Designing a minibinder against an MmcQ/YjbR family protein

The target is an MmcQ/YjbR family DNA-binding protein from Phenylobacterium sp.

Target sequence: MKVRFCNDGSSRMVSADDFRQMALSLPRAVEKQVLGSQEFRIRDKASATVGWPEPGWAVVRLTPKDQAAFMGKSPALSPEPGGRGRRGVTRVRLAGLDAGLMAPLVQAAWRLVHDASQARA

Starting binder sequence: DSEIMEILKKMSAEELLDILIDLLKELKKSEGNPEERARIIRLIRFTARLAYKKDPKIYDAFWEIIEQ

Every structure and effect described here is computed, and none comes from a binding measurement.

Step 1. Is Y52Q + Y59P expected to increase the binder's affinity for the target?

Result: No; a decrease is expected. Binder Y52, in helix 3, lies against target P81 and R91 and hydrogen-bonds to R91. Binder Y59, in helix 4, hydrogen-bonds to target W52 and E80 and touches P81 and R84. The variant has no reliable bound position. Two aromatic rings are gone and proline can disrupt a helix, but these effects cannot be separated. The starting design remains the current lead.

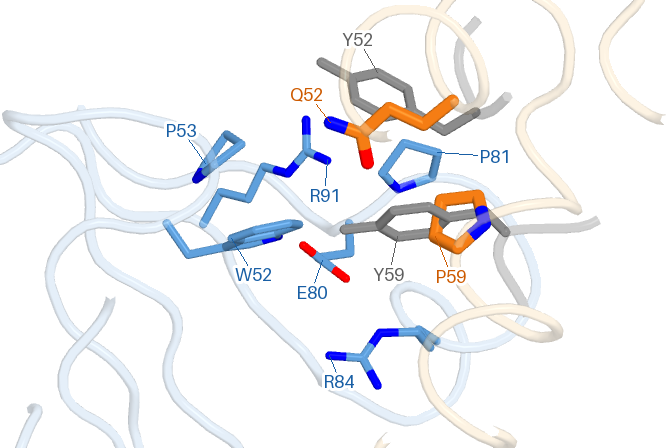
Y52Q + Y59P near target W52, E80, P81 and R91, with old side chains gray, new ones orange and target residues blue. These views use one predicted model apiece and draw its polar contacts as dashes; the description keeps to bonds found in a majority of the models.

Step 2. What consequence does A48L + K57D have for binding?

Result: Binding is predicted to become stronger. In helix 3, leucine keeps alanine's contact with target W52 and may cover the ring more fully. Binder position 57, in helix 4, has no lasting target contact either way, and binder I66 loses touch with target L35. Neither mutation can be credited alone; both enter the current lead.

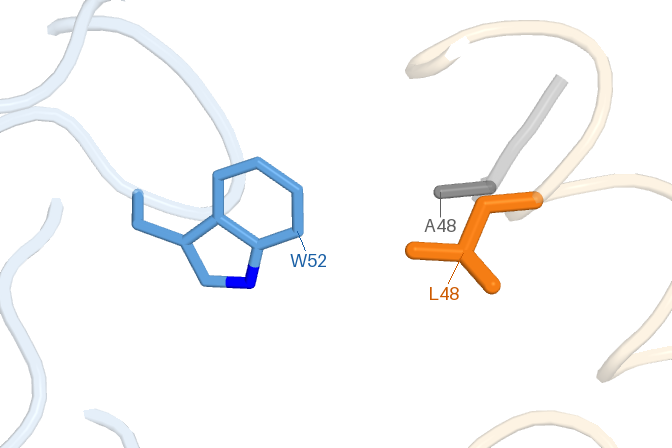
A48L beside target W52.

Step 3. Does R45M + E67D reduce affinity?

Result: Yes, predicted affinity falls sharply. Binder R45, in helix 3, hydrogen-bonds to the backbone of target L35, G51 and P53 and rests on W52. Binder E67, in helix 4, forms salt bridges with target R61 and R84, though it lies near the like-charged E39. The variant cannot be placed with confidence. Methionine cannot supply arginine's hydrogen bonds, a likely cost, and the shorter aspartate may also matter.

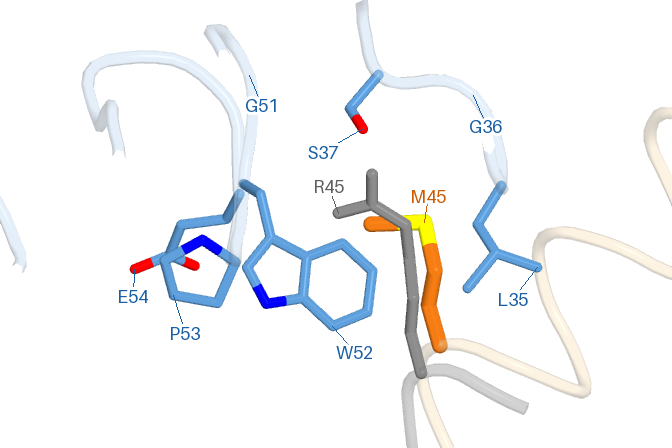
R45M among target L35, G51, W52 and P53.

Step 4. Is D60E + E67R expected to increase affinity?

Result: No; a large decrease is expected. Binder D60, in helix 4, touches target G83, hydrogen-bonds to the R84 backbone and pairs with R87. No dependable complex emerges for the variant. The longer glutamate may fit poorly, while arginine at binder position 67 would face the target arginines that E67 attracts.

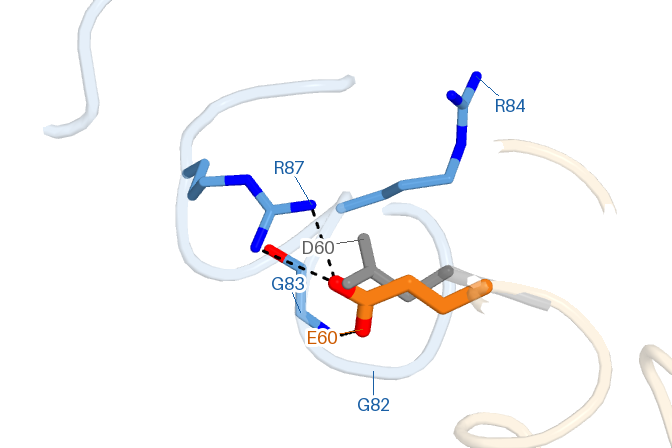
D60E near target G83, R84 and R87.

Step 5. What consequence does I7R have for binding?

Result: Modelled binding becomes stronger. Binder position 7, in helix 1, makes no consistent target contact as either residue, so the contacts do not explain the gain. I7R joins the current lead.

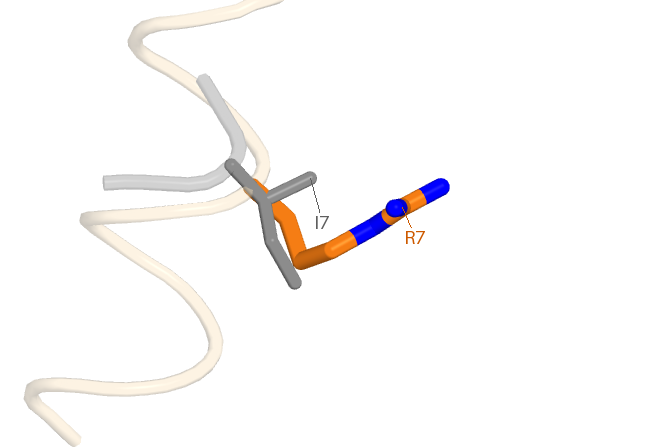
I7R, with no target residue close enough to draw.

Step 6. Does D60E + I66V reduce affinity?

Result: Yes, computed affinity drops a long way. Binder E60 forms a salt bridge with target R87 but gives up aspartate's contact with G83 and its hydrogen bond to the R84 backbone. Valine at binder position 66, in helix 4, loses a faint contact with target L35. Binder Y59 also loses a hydrogen bond it makes to target R91 in the current lead.

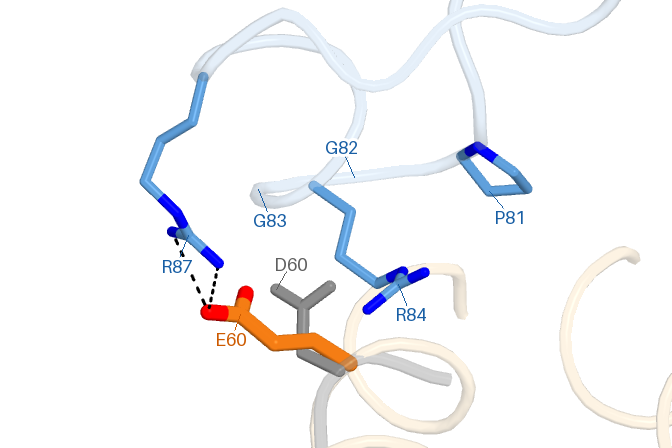
D60E beside target G83, R84 and R87.

Step 7. Is Y59G + I66A expected to increase affinity?

Result: No; a decrease is expected. Binder Y59's network with target W52, E80, P81, R84 and R91 shrinks to a glancing contact with R84, and binder A66 does not reach the target. New hydrogen bonds, from binder Y52 to target E80 and binder D57 to the target G83 backbone, apparently fail to compensate.

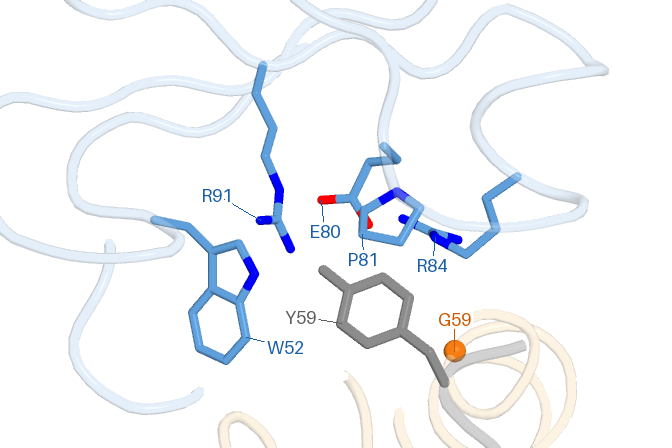
Y59G near target W52, E80, P81, R84 and R91.

Step 8. What consequence does Y59M + F62H have for binding?

Result: Predicted binding becomes much weaker. Methionine keeps none of tyrosine's contacts, and the more polar histidine, in helix 4, loses phenylalanine's hold on target L35. Elsewhere, binder R49 replaces R45 against target W52, and binder E67 loses its salt bridge with target R84. Hydrogen bonds gained with target S37 and E80 do not seem to offset the two lost rings.

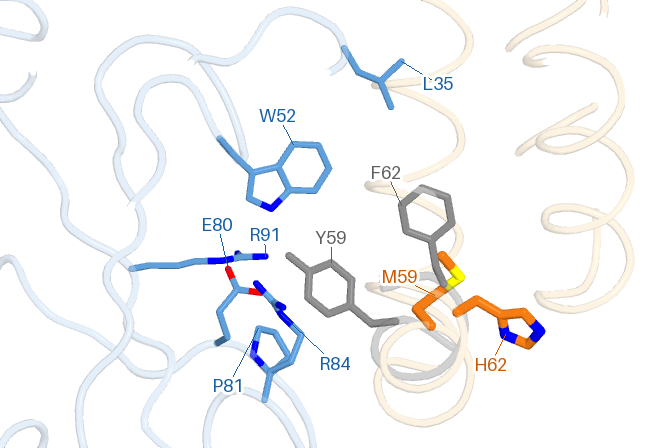
Y59M + F62H near target L35, W52, E80 and R84.

Step 9. Does D60E reduce affinity?

Result: Yes, predicted affinity decreases greatly. Glutamate touches target R84 and pairs with R87, but the G83 contact and the R84 backbone hydrogen bond disappear, as does the bond from binder Y59 to target R91. The charge is unchanged, so this single mutation suggests that one extra methylene is too much for the site. It could also account for the losses in steps 4 and 6.

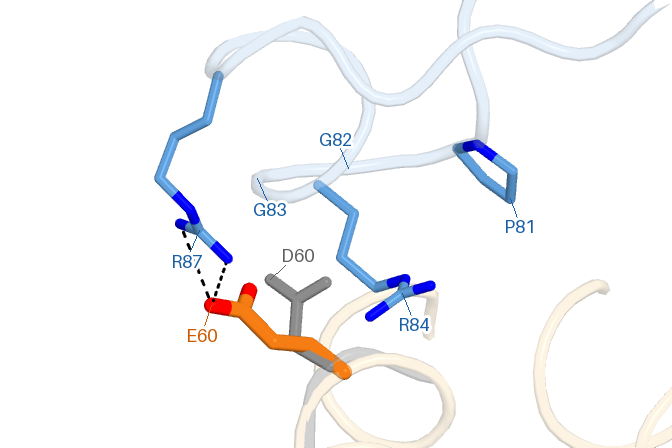
D60E next to target G83, R84 and R87.

Step 10. Is Y52R + D60Y expected to increase affinity?

Result: No; a steep decrease is expected. In the current lead, binder Y52 leans on target P81 and binder D60 sits against target G83 and R84. The variant's placement is uncertain. Tyrosine may be too bulky for position 60, and the new arginine could repel target R91.

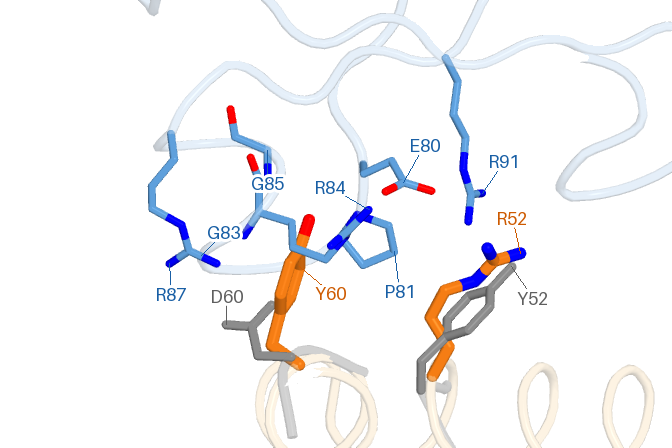
Y52R + D60Y laid onto the earlier design's pose, near target P81, G83, R84 and R91.

Step 11. What consequence does Y52L + D60N have for binding?

Result: Little or none; predicted binding is about the same. Leucine preserves the contact with target P81. Asparagine, similar in size to aspartate, shifts its packing from target G83 to R84 and keeps the backbone hydrogen bond. That bond and a short side chain therefore seem to matter more than charge at binder position 60. The current lead stays.

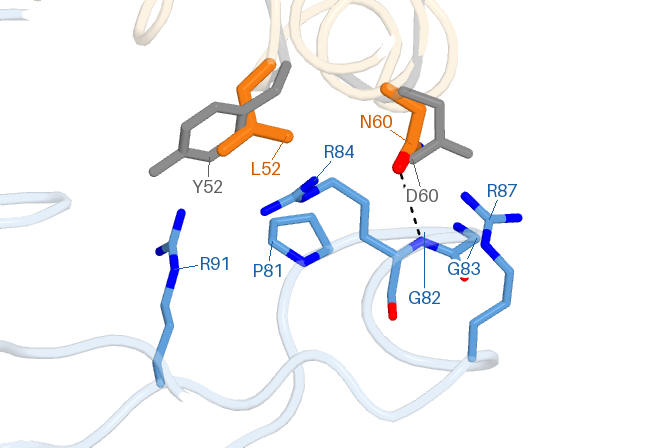
Y52L + D60N near target P81, G83, R84 and R91.

Step 12. Does I41L + I44L reduce affinity?

Result: Yes, modelled affinity falls heavily. Both helix 3 isoleucines press against target L35. Binder L41 keeps that contact, but L44 only grazes it, and binder Y59 loses its bond to target R91. Leucine has the same size with different branching, so shape may matter here, although the contact changes are modest for so large a loss.

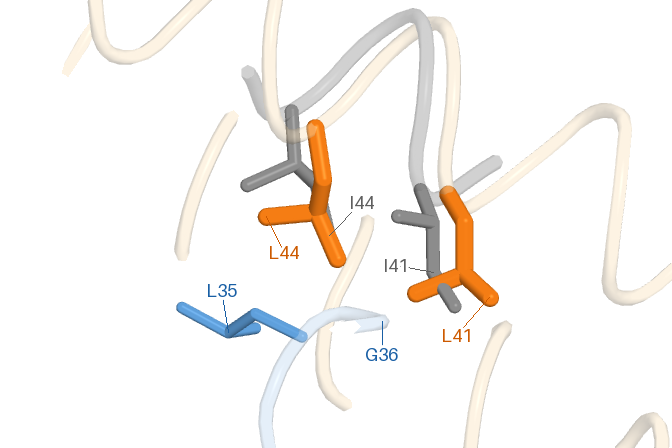
I41L + I44L beside target L35 and G36.

Step 13. Is E26Q expected to increase affinity?

Result: No; essentially no change is expected. Binder position 26, in helix 2, has no regular target contact with or without its charge. The mutation is not kept.

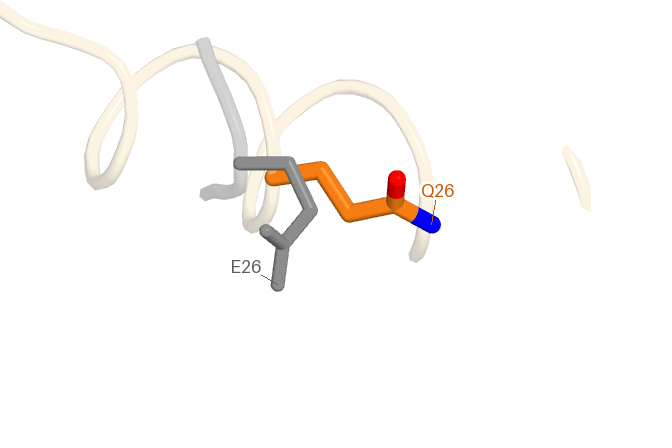
E26Q, with no target residue near enough to show.

Step 14. What consequence does L27V have for binding?

Result: Hardly any; computed binding stays about level. Binder L27, in helix 2, only brushes target L35, so the shorter valine probably forfeits little by losing that contact. The current lead keeps its leucine.

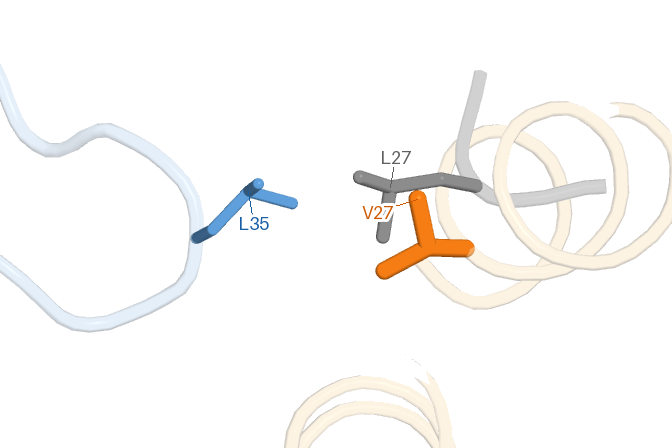
L27V near target L35.

Step 15. Does E15Q + Y59M reduce affinity?

Result: Yes, predicted affinity decreases. Binder position 15, in helix 2, has no stable target contact before or after, while methionine again loses all of Y59's contacts. Binder R45 and D57 gain hydrogen bonds to target S37 and the G83 backbone, respectively. Every variant lacking Y59 fares worse, which points to the tyrosine, though it is never changed alone.

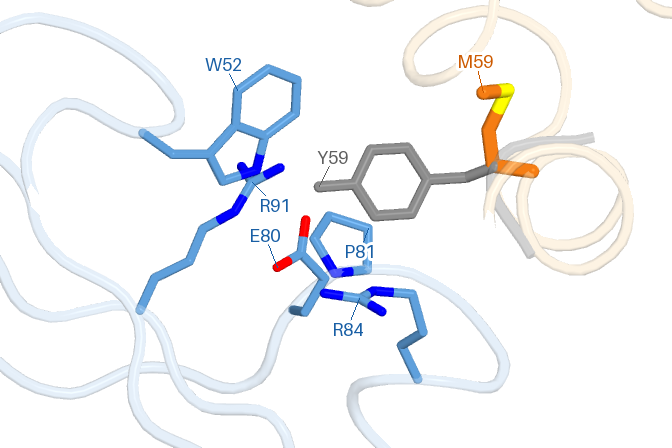
Y59M near target W52, E80, P81, R84 and R91.

Step 16. Is L27Y + I66A expected to increase affinity?

Result: Yes, an increase is expected. Binder Y27 lies against target L35 and hydrogen-bonds to its backbone, where leucine made only slight contact. Binder A66 gives up a marginal contact with L35, and binder I44 also loses touch with it. Tyrosine's longer reach and hydroxyl are a plausible source of the gain, but the pair is tested together. Both enter the current lead.

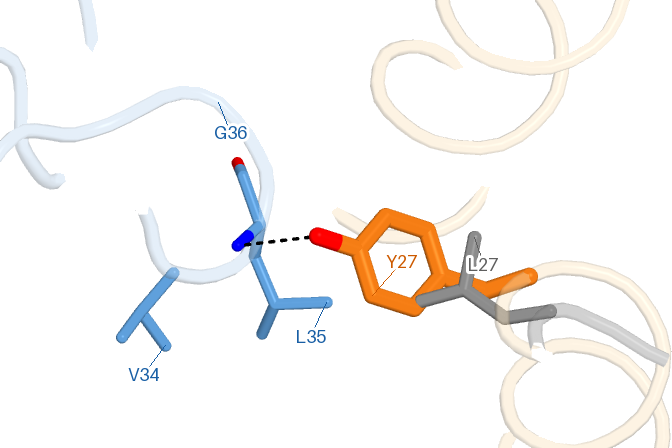
L27Y beside target V34, L35 and G36.

Step 17. What consequence does Y52E have for binding?

Result: Next to none; modelled binding is roughly unchanged. Glutamate still touches target P81 and replaces tyrosine's hydrogen bond to R91 with a salt bridge, while binder P56 gains contact with target P81. The exchange appears even, and Y52 stays.

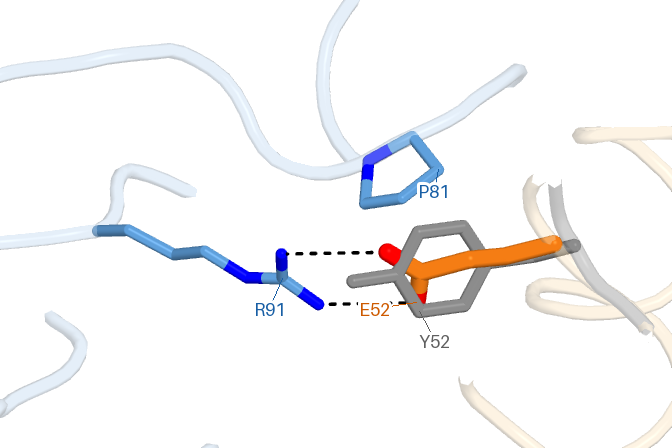
Y52E beside target P81 and R91.

Step 18. Does D60E + E67R reduce the current lead's affinity?

Result: Yes, predicted affinity decreases sharply. Here binder D60 hydrogen-bonds to the backbone of target G83 and R84 and pairs with R87, while binder E67 only skims target R84. As in step 4, no trustworthy bound arrangement is found, consistent with the poor fit of glutamate at position 60.

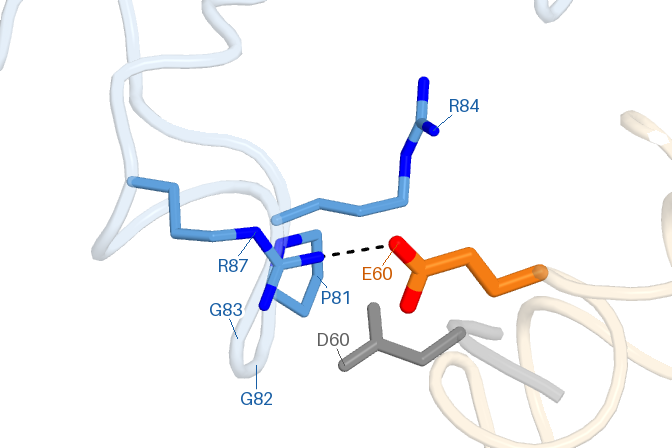
D60E close to target G83, R84 and R87.

The best design is the one from step 16, carrying I7R + L27Y + A48L + K57D + I66A. Its interface is modelled with confidence, and it is predicted to bind far better than the start.

Final binder sequence: DSEIMERLKKMSAEELLDILIDLLKEYKKSEGNPEERARIIRLIRFTLRLAYKKDPDIYDAFWEIAEQ

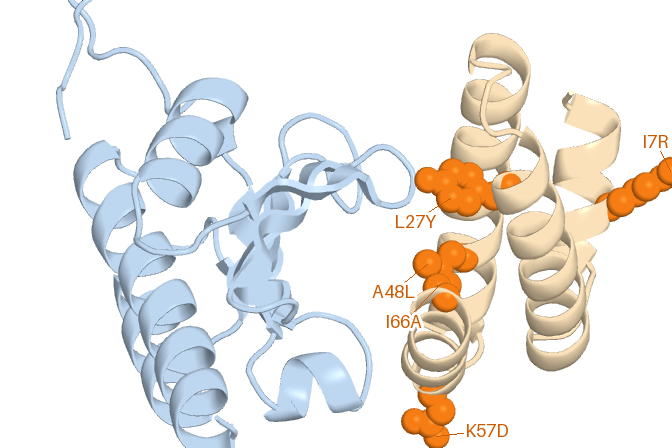
The final complex, with the target pale blue, the binder pale orange and side chains that differ from the start as orange spheres.

The predictions favor a binder that covers target L35 and W52 with large nonpolar or aromatic side chains, as Y27, I41, L48, F62 and W63 do. They also favor hydrogen bonds to the target's loop backbone: Y27 to L35, R45 to L35, G51 and P53, and D60 to G83 and R84. Binder position 59 appears to need tyrosine's ring and hydroxyl to link target W52, E80, P81, R84 and R91. Position 60 suits a short hydrogen-bond acceptor, aspartate or perhaps asparagine, while position 52 tolerates leucine or glutamate and position 66 can be small.

The clearest thing to avoid is a longer side chain at position 60. Paired mutations also argue against replacing R45, Y59 or F62, exchanging I41 and I44 for leucines, or placing arginine at 52 or 67, near the target's own arginines.